# Designing a nanobody against a DUF4242 domain-containing protein

The target, a DUF4242 domain-containing protein from Pseudomonadota: MKTAFHPLRTLAVAALCALTLSGTALARDIGDTTSTNHRYVIQRSFPKGALDGLDAATKAKVNQTNARFGVKWLMSFANGDKTKTFCVYEGPTEAAIREAAKANHLPVDSITEVPVTLDAH

The starting nanobody, numbered sequentially along its chain: QVQLVETGGGLVQAGGSLRLSCAASGSTFSSYYMGWFRQAPGKEREFVATISRSGGRTYYADSVKGRFTISRDNGKNMVYLQMHSLKPEDTAIYYCAAALSALFMFSGNPDYWGQGTQVTVSS

This is the structural model for those sequences.
Amino acid sequence: MKTAFHPLRTLAVAALCALTLSGTALARDIGDTTSTNHRYVIQRSFPKGALDGLDAATKAKVNQTNARFGVKWLMSFANGDKTKTFCVYEGPTEAAIREAAKANHLPVDSITEVPVTLDAH
Amino acid sequence: QVQLVETGGGLVQAGGSLRLSCAASGSTFSSYYMGWFRQAPGKEREFVATISRSGGRTYYADSVKGRFTISRDNGKNMVYLQMHSLKPEDTAIYYCAAALSALFMFSGNPDYWGQGTQVTVSS
């Protein structure tokens, strides 16, 4: 006795609902500012040479320290000789950003909250 | 794990010379920036010099530039600080340090410290 109509009926309904409506129906809105964390730009000044040899292990230690404060390092931009940086961070508060910098022994010239995203799209 | 042991400290007359050595044991020595710090009585520990992993780049505090030379021998796991034209204000405990990068060295947050060796410069 063979039934060709038992597993597809139940699993297909659940799979189709999960696959089609949650992932691909929503257009990505570039510039969406609905994040619950706050975004900051930190300006830092360094002696020439201080950012030489910044490797994955060094970055991992910085990221590990940041995580203890709920802080995430997203990216940094530096001038040509790497004596000035503009570091993009997320965190719950400006105070958390400052505590994470203190724990990493990183200089802070200024912290500016930047909650609005503007891009070329 | 890295262990650092300084030697070569002592008493020297002003204008004299001294060579400090730092022997490293344990993990891969060549993976670290190596450096020297010093601490005078009643003062905070201060950066003196650092040298890149390969030895190709060196960096000095302004107060010692032109008088001190840092070098390393990765084959012997040794770091050296050659000191010339010593002054009474160079009197301090000198510490060898190891860090993953220049960032940790310049921030005063190296991964490993030695026990220190006393340098005393008499006038």

All structures and binding outcomes here are computed predictions, not measurements.

## Round 1: Ala102→Leu/Asn109→Gln

Q: In the binder's CDR3 loop, Ala102 rests against target Ala50, and Asn109 against target His105. What is the expected effect of Ala102→Leu/Asn109→Gln?

A: It is expected to enhance binding, and becomes the parent. Leu102 lies against target Asp52, as does binder Tyr59, while Gln109 keeps the His105 contact. Longer side chains may fill the interface better, though neither mutation is tested alone.

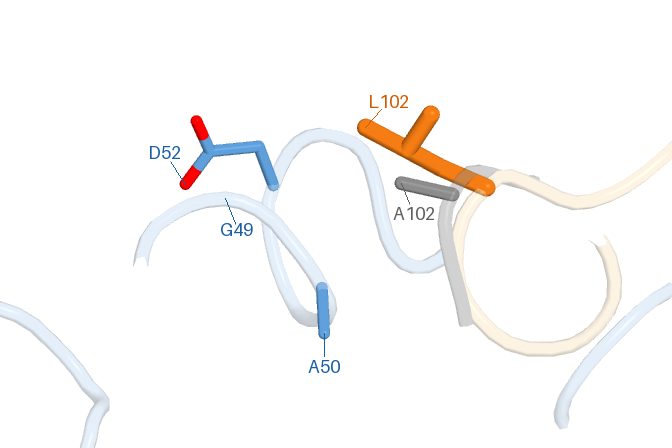
Ala102→Leu near target Gly49, Ala50 and Asp52, with the old side chain gray, the new one orange and target residues blue. Here and below, any dashes link polar atoms that lie close in one sampled model; the discussion ignores those that don't recur across predictions.

## Round 2: Tyr59→Val/Leu103→Gln

Q: Binder Tyr59, in CDR2, covers target Gly49 and hydrogen-bonds to Asp52. Binder Leu103 contacts target Phe46, Thr58 and Leu106, with a backbone hydrogen bond to Ala50. Is Tyr59→Val/Leu103→Gln predicted to bind more strongly or more weakly?

A: Much more weakly, with no reliable placement on the target. Valine lacks tyrosine's hydroxyl, and polar glutamine probably suits the greasy patch poorly.

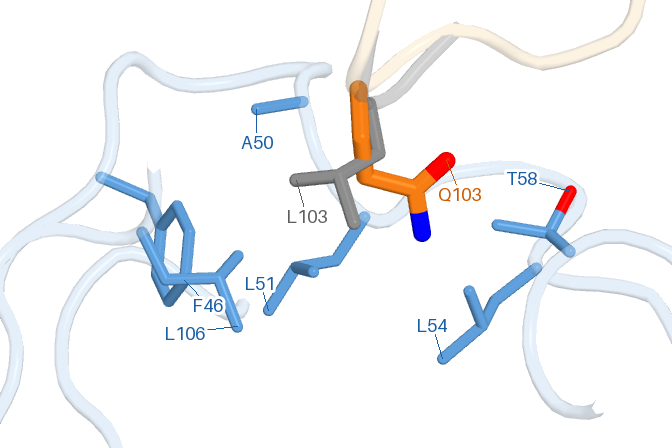
Leu103→Gln laid onto the parent's pose, near target Phe46, Thr58 and Leu106.

## Round 3: Leu102→Tyr/Phe104→Ile

Q: Binder Leu102 touches target Asp52, and binder Phe104 lies against Lys61 on a target helix. Would Leu102→Tyr/Phe104→Ile hurt the predicted grip?

A: Yes, severely, and the pose becomes uncertain. Tyrosine may crowd the target loop, while isoleucine offers the lysine's hydrocarbon stem no flat ring.

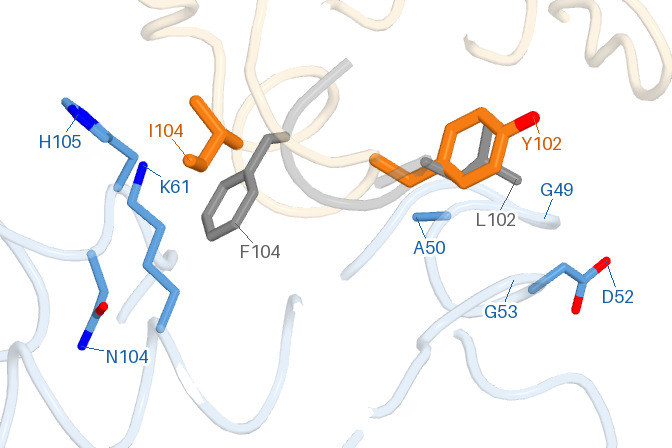
Leu102→Tyr/Phe104→Ile near target Asp52 and Lys61.

## Round 4: Tyr59→Thr/Ser101→Asn

Q: Binder Tyr59 bonds to target Asp52, and Ser101 in CDR3 sits against target Thr58. How does Tyr59→Thr/Ser101→Asn change modelled binding?

A: It erodes it badly, leaving no dependable pose. Threonine has a hydroxyl, but is probably too short to reach Asp52.

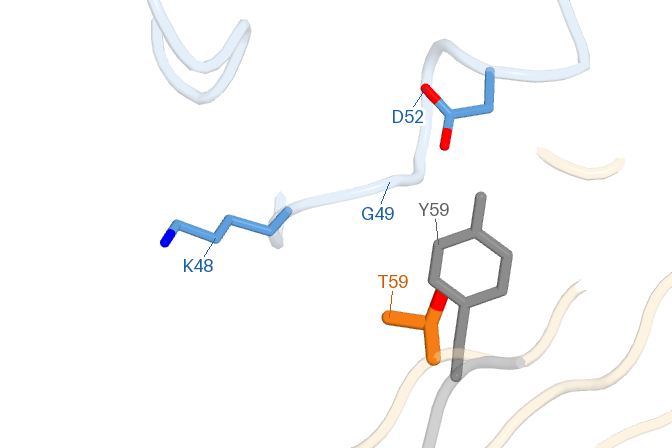
Tyr59→Thr near target Lys48, Gly49 and Asp52.

## Round 5: Tyr59→Ile/Gln109→Met

Q: Binder Tyr59 meets target Gly49 and Asp52, and binder Gln109 meets target His105. Would Tyr59→Ile/Gln109→Met be expected to bind less well than the parent?

A: Yes, far less well, and its position is unresolved. Both mutations remove polar groups, and hydrophobic bulk alone appears to be a poor substitute.

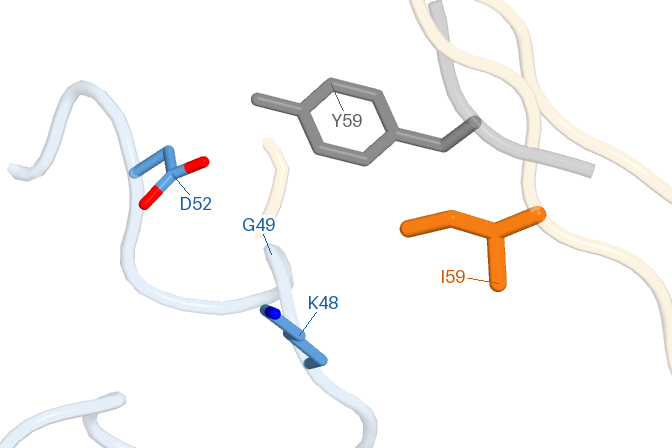
Tyr59→Ile near target Lys48, Gly49 and Asp52.

## Round 6: Ser101→Phe/Gln109→Ser

Q: Say we engineer Ser101→Phe/Gln109→Ser into the binder, where it touches target Thr58 and His105 respectively. Predicted gain, loss or no real change?

A: A large loss. Phe101 spreads over target Ala57, Thr58 and Lys61, Ser109 hydrogen-bonds to His105, and binder Leu102 reaches target Gly53. However, binder Leu103 loses its backbone bond to Ala50. The ring may displace CDR3, so added contacts need not help.

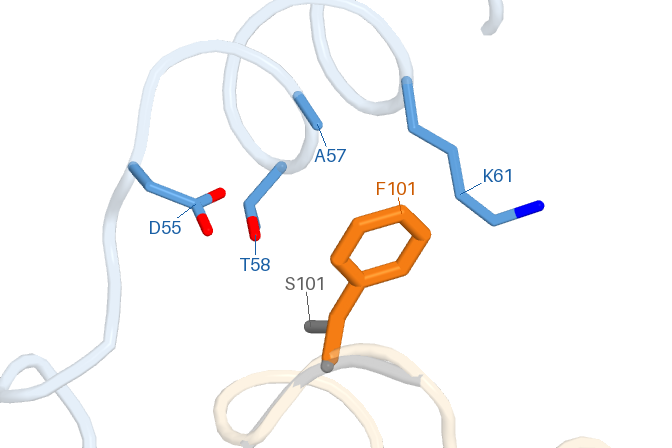
Ser101→Phe near target Ala57, Thr58 and Lys61, with the parent laid onto the new pose.

## Round 7: Ser101→Thr/Phe104→Leu

Q: Binder Ser101 and Phe104 face the target helix at Thr58 and Lys61. What should we expect from Ser101→Thr/Phe104→Leu?

A: Binding is expected to diminish sharply, with no trustworthy pose. Both mutations look conservative, but one adds a branch to a possibly tight spot and the other removes an aromatic face.

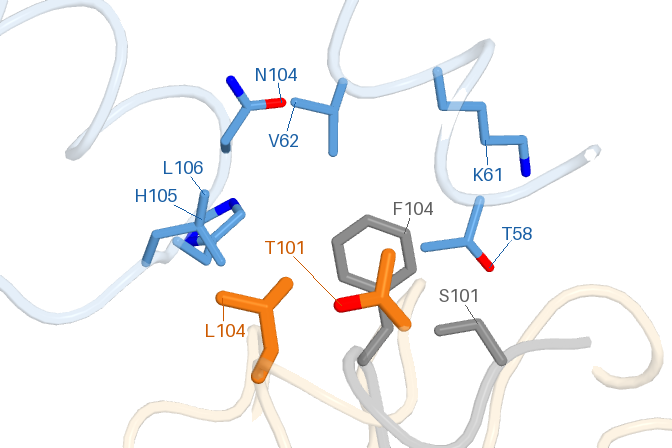
Ser101→Thr/Phe104→Leu near target Thr58, Lys61 and Val62.

## Round 8: Leu102→Gly/Phe106→Tyr

Q: Binder Leu102 contacts target Asp52, while Phe106 in CDR3 covers target Pro47, Gly49 and Ala50. Is predicted binding stronger or weaker with Leu102→Gly/Phe106→Tyr?

A: Far weaker, and the complex is poorly defined. Glycine gives up packing and may loosen CDR3, while tyrosine's hydroxyl may lack room against the target loop.

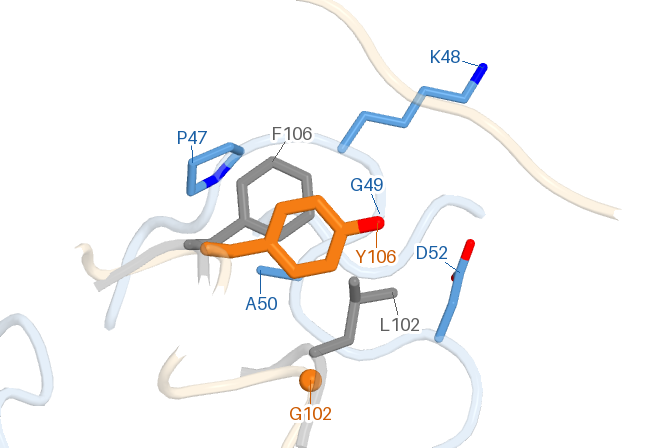
Leu102→Gly/Phe106→Tyr laid onto the parent's pose, near target Pro47, Gly49, Ala50 and Asp52.

## Round 9: Tyr33→Ala/Asp111→Gly

Q: Binder Tyr33, in CDR1, only grazes target Gly53, and Asp111 in CDR3 grazes target Lys61. Would Tyr33→Ala/Asp111→Gly harm the modelled grip?

A: Yes, it would weaken it. Neither new residue holds a contact. Binder Arg57 gains packing with target Asp52, but binder Tyr59 and Leu102 lose theirs, and Tyr59 picks up target Lys48. These peripheral residues may help position their neighbours.

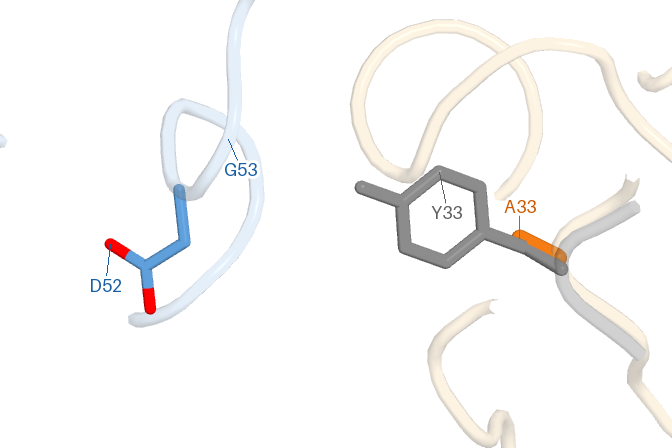
Tyr33→Ala near target Asp52 and Gly53.

## Round 10: Tyr59→Leu/Leu102→Lys

Q: Binder Tyr59 and Leu102 both lean on target Asp52. What does Tyr59→Leu/Leu102→Lys do to predicted binding?

A: It erodes it greatly, and no clear pose emerges. Lysine could in principle pair with aspartate, but any such attraction seems unable to replace the original packing and hydrogen bond.

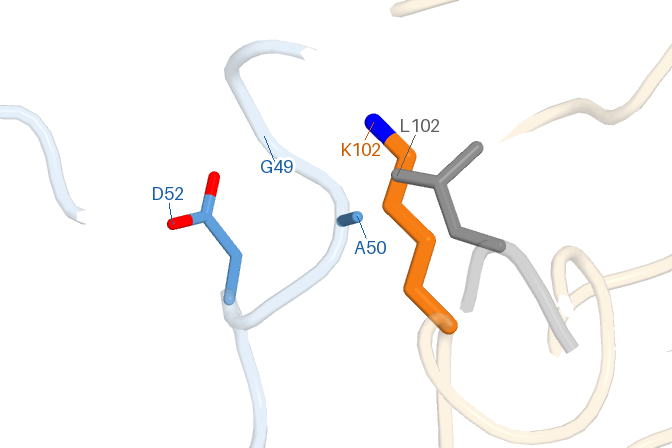
Leu102→Lys near target Gly49, Ala50 and Asp52.

## Round 11: Leu103→Tyr/Phe106→Asp

Q: Binder Leu103 nestles among target Phe46, Thr58 and Leu106, and binder Phe106 covers target Pro47, Gly49 and Ala50. Would Leu103→Tyr/Phe106→Asp bind less well in the model?

A: Yes, much less well, without a credible pose. Tyrosine may overfill leucine's space, and aspartate brings charge to a largely nonpolar surface.

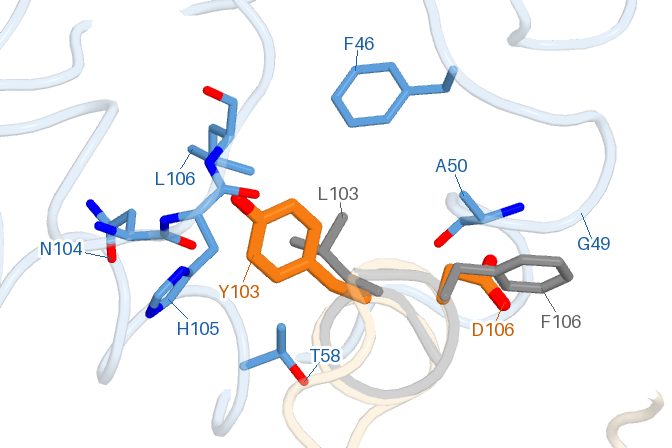
Leu103→Tyr/Phe106→Asp laid onto the parent's pose, near target Phe46, Gly49, Ala50 and Leu106.

## Round 12: Leu100→Val/Asp111→Ala

Q: Leu100 in CDR3 brushes target Asp55 and Thr58, and binder Asp111 brushes target Lys61. Does Leu100→Val/Asp111→Ala bring a predicted gain, loss or no change?

A: A large loss. Neither replacement keeps a steady contact, and binder Tyr59 stops packing against target Asp52. Removing negative charge near Lys61 may matter, but the contacts do not explain so large a drop.

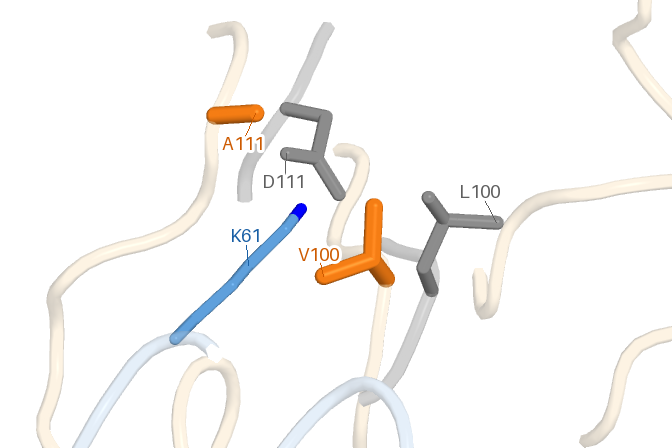
Leu100→Val/Asp111→Ala, with target Lys61.

## Round 13: Leu100→Thr/Phe104→Trp

Q: Binder Leu100 skims target Asp55 and Thr58, and binder Phe104 rests on target Lys61. What effect is expected from Leu100→Thr/Phe104→Trp?

A: Enhanced binding is expected, and this becomes the parent. Trp104 spans target Thr58, Lys61 and Val62, and Thr100 just grazes Asp55, although binder Tyr59 loses its packing against Asp52. The broad ring may suit the helix, or threonine the polar rim.

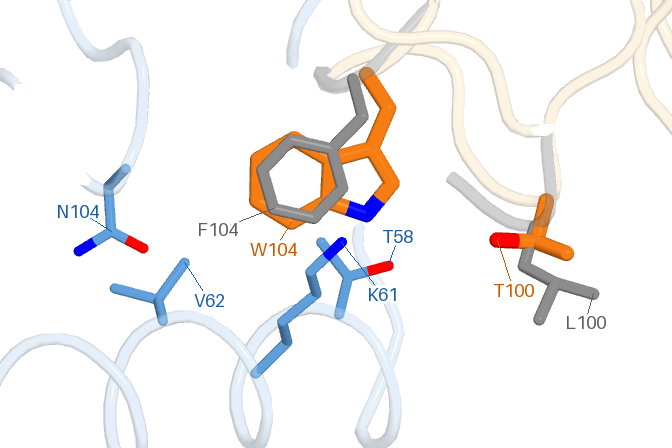
Leu100→Thr/Phe104→Trp near target Thr58, Lys61 and Val62.

## Round 14: Trp104→Phe/Ser107→Met

Q: Binder Trp104 covers target Thr58, Lys61 and Val62, while Ser107 in CDR3 scarcely reaches target His105. Is Trp104→Phe/Ser107→Met predicted to be stronger or weaker?

A: Stronger, making it the new parent. Phe104 keeps Thr58 and Lys61, and Met107 reaches target Phe46, plausibly extending the hydrophobic contact. Binder Tyr59 packs against Asp52 again. Binder Leu103 loses its backbone bond to Ala50, so neither that bond nor tryptophan appears essential.

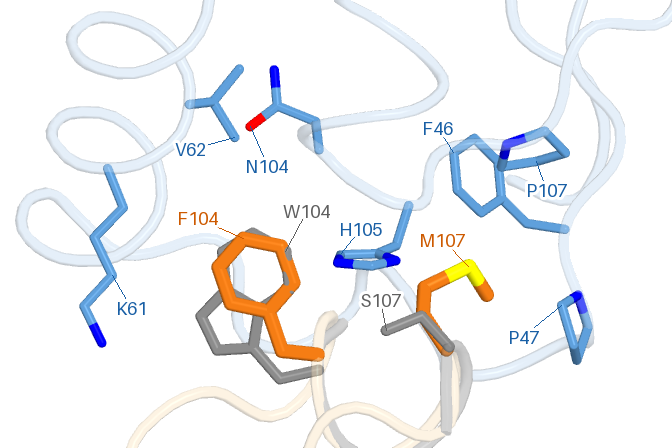
Trp104→Phe/Ser107→Met near target Phe46, Lys61, Val62 and His105.

## Round 15: Tyr59→Pro/Leu102→Ile

Q: Binder Tyr59 covers target Gly49 and bonds to Asp52, which binder Leu102 also touches. Would Tyr59→Pro/Leu102→Ile hurt the computed grip?

A: Yes, heavily. Pro59 makes no lasting contact, and Ile102 only skims target Gly49, Ala50 and Asp52. Both mutations seem to loosen the hold on this loop.

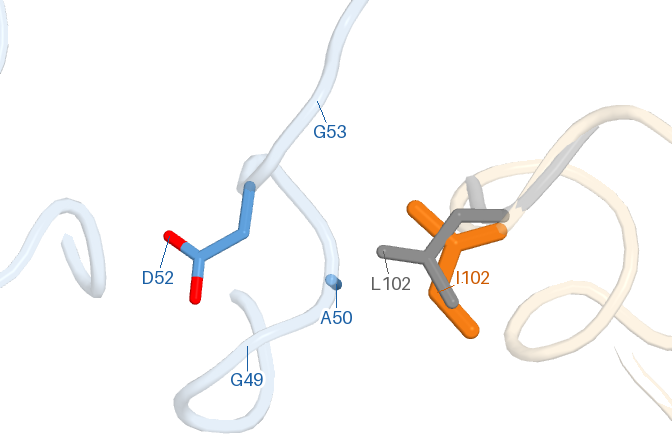
Leu102→Ile near target Gly49, Ala50 and Asp52.

## Round 16: Leu103→Ile/Met107→Asn

Q: Binder Leu103 sits among target Phe46, Leu51, Thr58 and Leu106, and binder Met107 shares Phe46. How does Leu103→Ile/Met107→Asn alter predicted binding?

A: It erodes it severely, leaving the placement in doubt. Isoleucine branches nearer the backbone and may fit poorly, while asparagine is shorter and more polar than methionine.

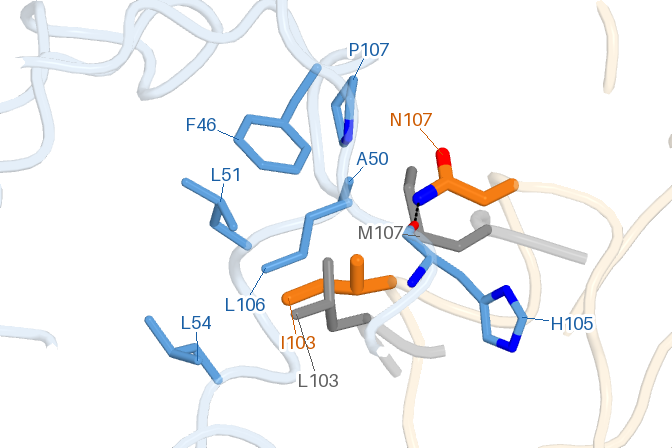
Leu103→Ile/Met107→Asn near target Phe46, Leu51 and Leu106.

## Round 17: Ser101→Leu/Gln109→Ser

Q: Binder Ser101 now hydrogen-bonds to target Thr58, and binder Gln109 rests on target His105. Is Ser101→Leu/Gln109→Ser expected to bind less well than the parent?

A: Yes, far less well. Leu101 touches Thr58 and Lys61 without that bond, and Ser109 loses His105. The pose shifts: binder Phe104 gains His105, while Tyr59 releases target Gly49 and Asp52. Bulk at 101 may push the binder out of register.

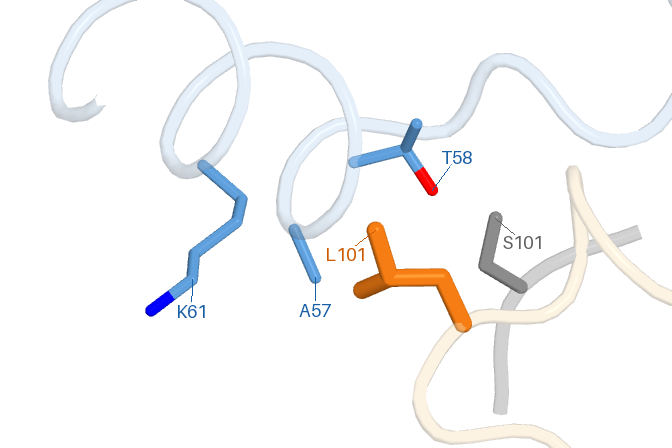
Ser101→Leu near target Ala57, Thr58 and Lys61.

## Round 18: Leu103→Ile/Phe104→Tyr

Q: Binder Leu103 contacts target Phe46, Leu51, Thr58 and Leu106, and binder Phe104 contacts Thr58 and Lys61. With Leu103→Ile/Phe104→Tyr, is the prediction gain, loss or no change?

A: A large loss. Ile103 touches only target Leu51 and Leu54, and Tyr104 hardly reaches the helix. Shape appears to matter here as well as hydrophobic or aromatic character.

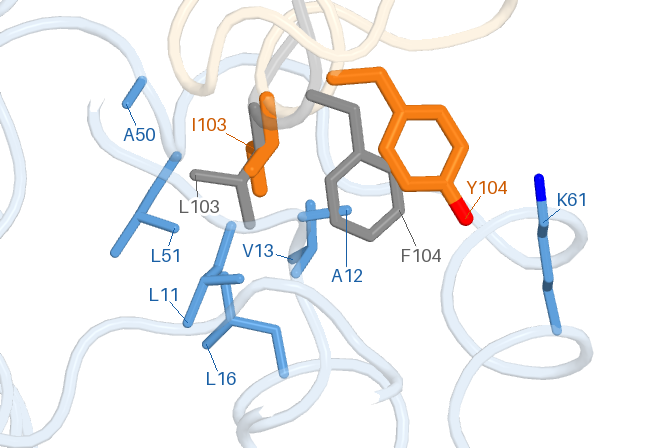
Leu103→Ile/Phe104→Tyr near target Ala50, Leu51 and Lys61, with the parent laid onto the new pose.

## The best design

The round 14 design carries Leu100→Thr/Ala102→Leu/Ser107→Met/Asn109→Gln. It is predicted to bind far better than the start, with a confidently modelled interface.

Its sequence: QVQLVETGGGLVQAGGSLRLSCAASGSTFSSYYMGWFRQAPGKEREFVATISRSGGRTYYADSVKGRFTISRDNGKNMVYLQMHSLKPEDTAIYYCAAATSLLFMFMGQPDYWGQGTQVTVSS

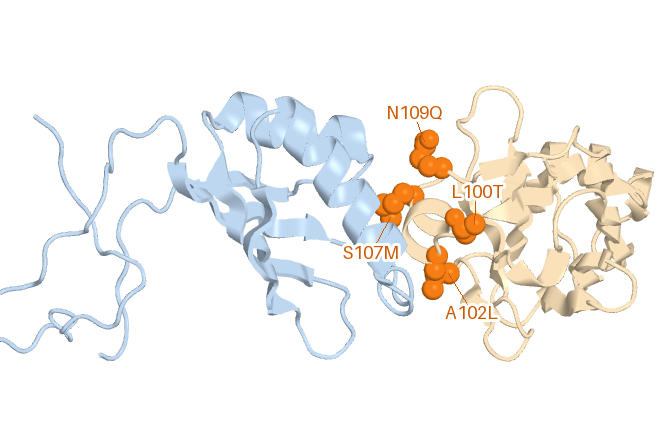
The final complex, with the target pale blue, the binder pale orange and side chains that differ from the start as orange spheres.

## What this target wants

The predictions favor a hydrophobic CDR3 against the target's loops: binder Leu103 among Phe46, Leu51 and Leu106, binder Met107 on Phe46, and binder Phe106 over Pro47, Gly49 and Ala50. Target Asp52 is best served by a salt bridge from Arg57, a hydrogen bond from Tyr59 and packing from Leu102.

Against the target helix, they favor a small serine at binder position 101 and phenylalanine or tryptophan at 104. Binder Gln109 covers target His105, and Thr100 and Asp111 are worth keeping at the rim.

They disfavor replacing binder Tyr59 with a nonaromatic residue, enlarging Ser101, reshaping Leu103 or adding polarity at 106. Because every mutation comes paired with another, these preferences remain inferences.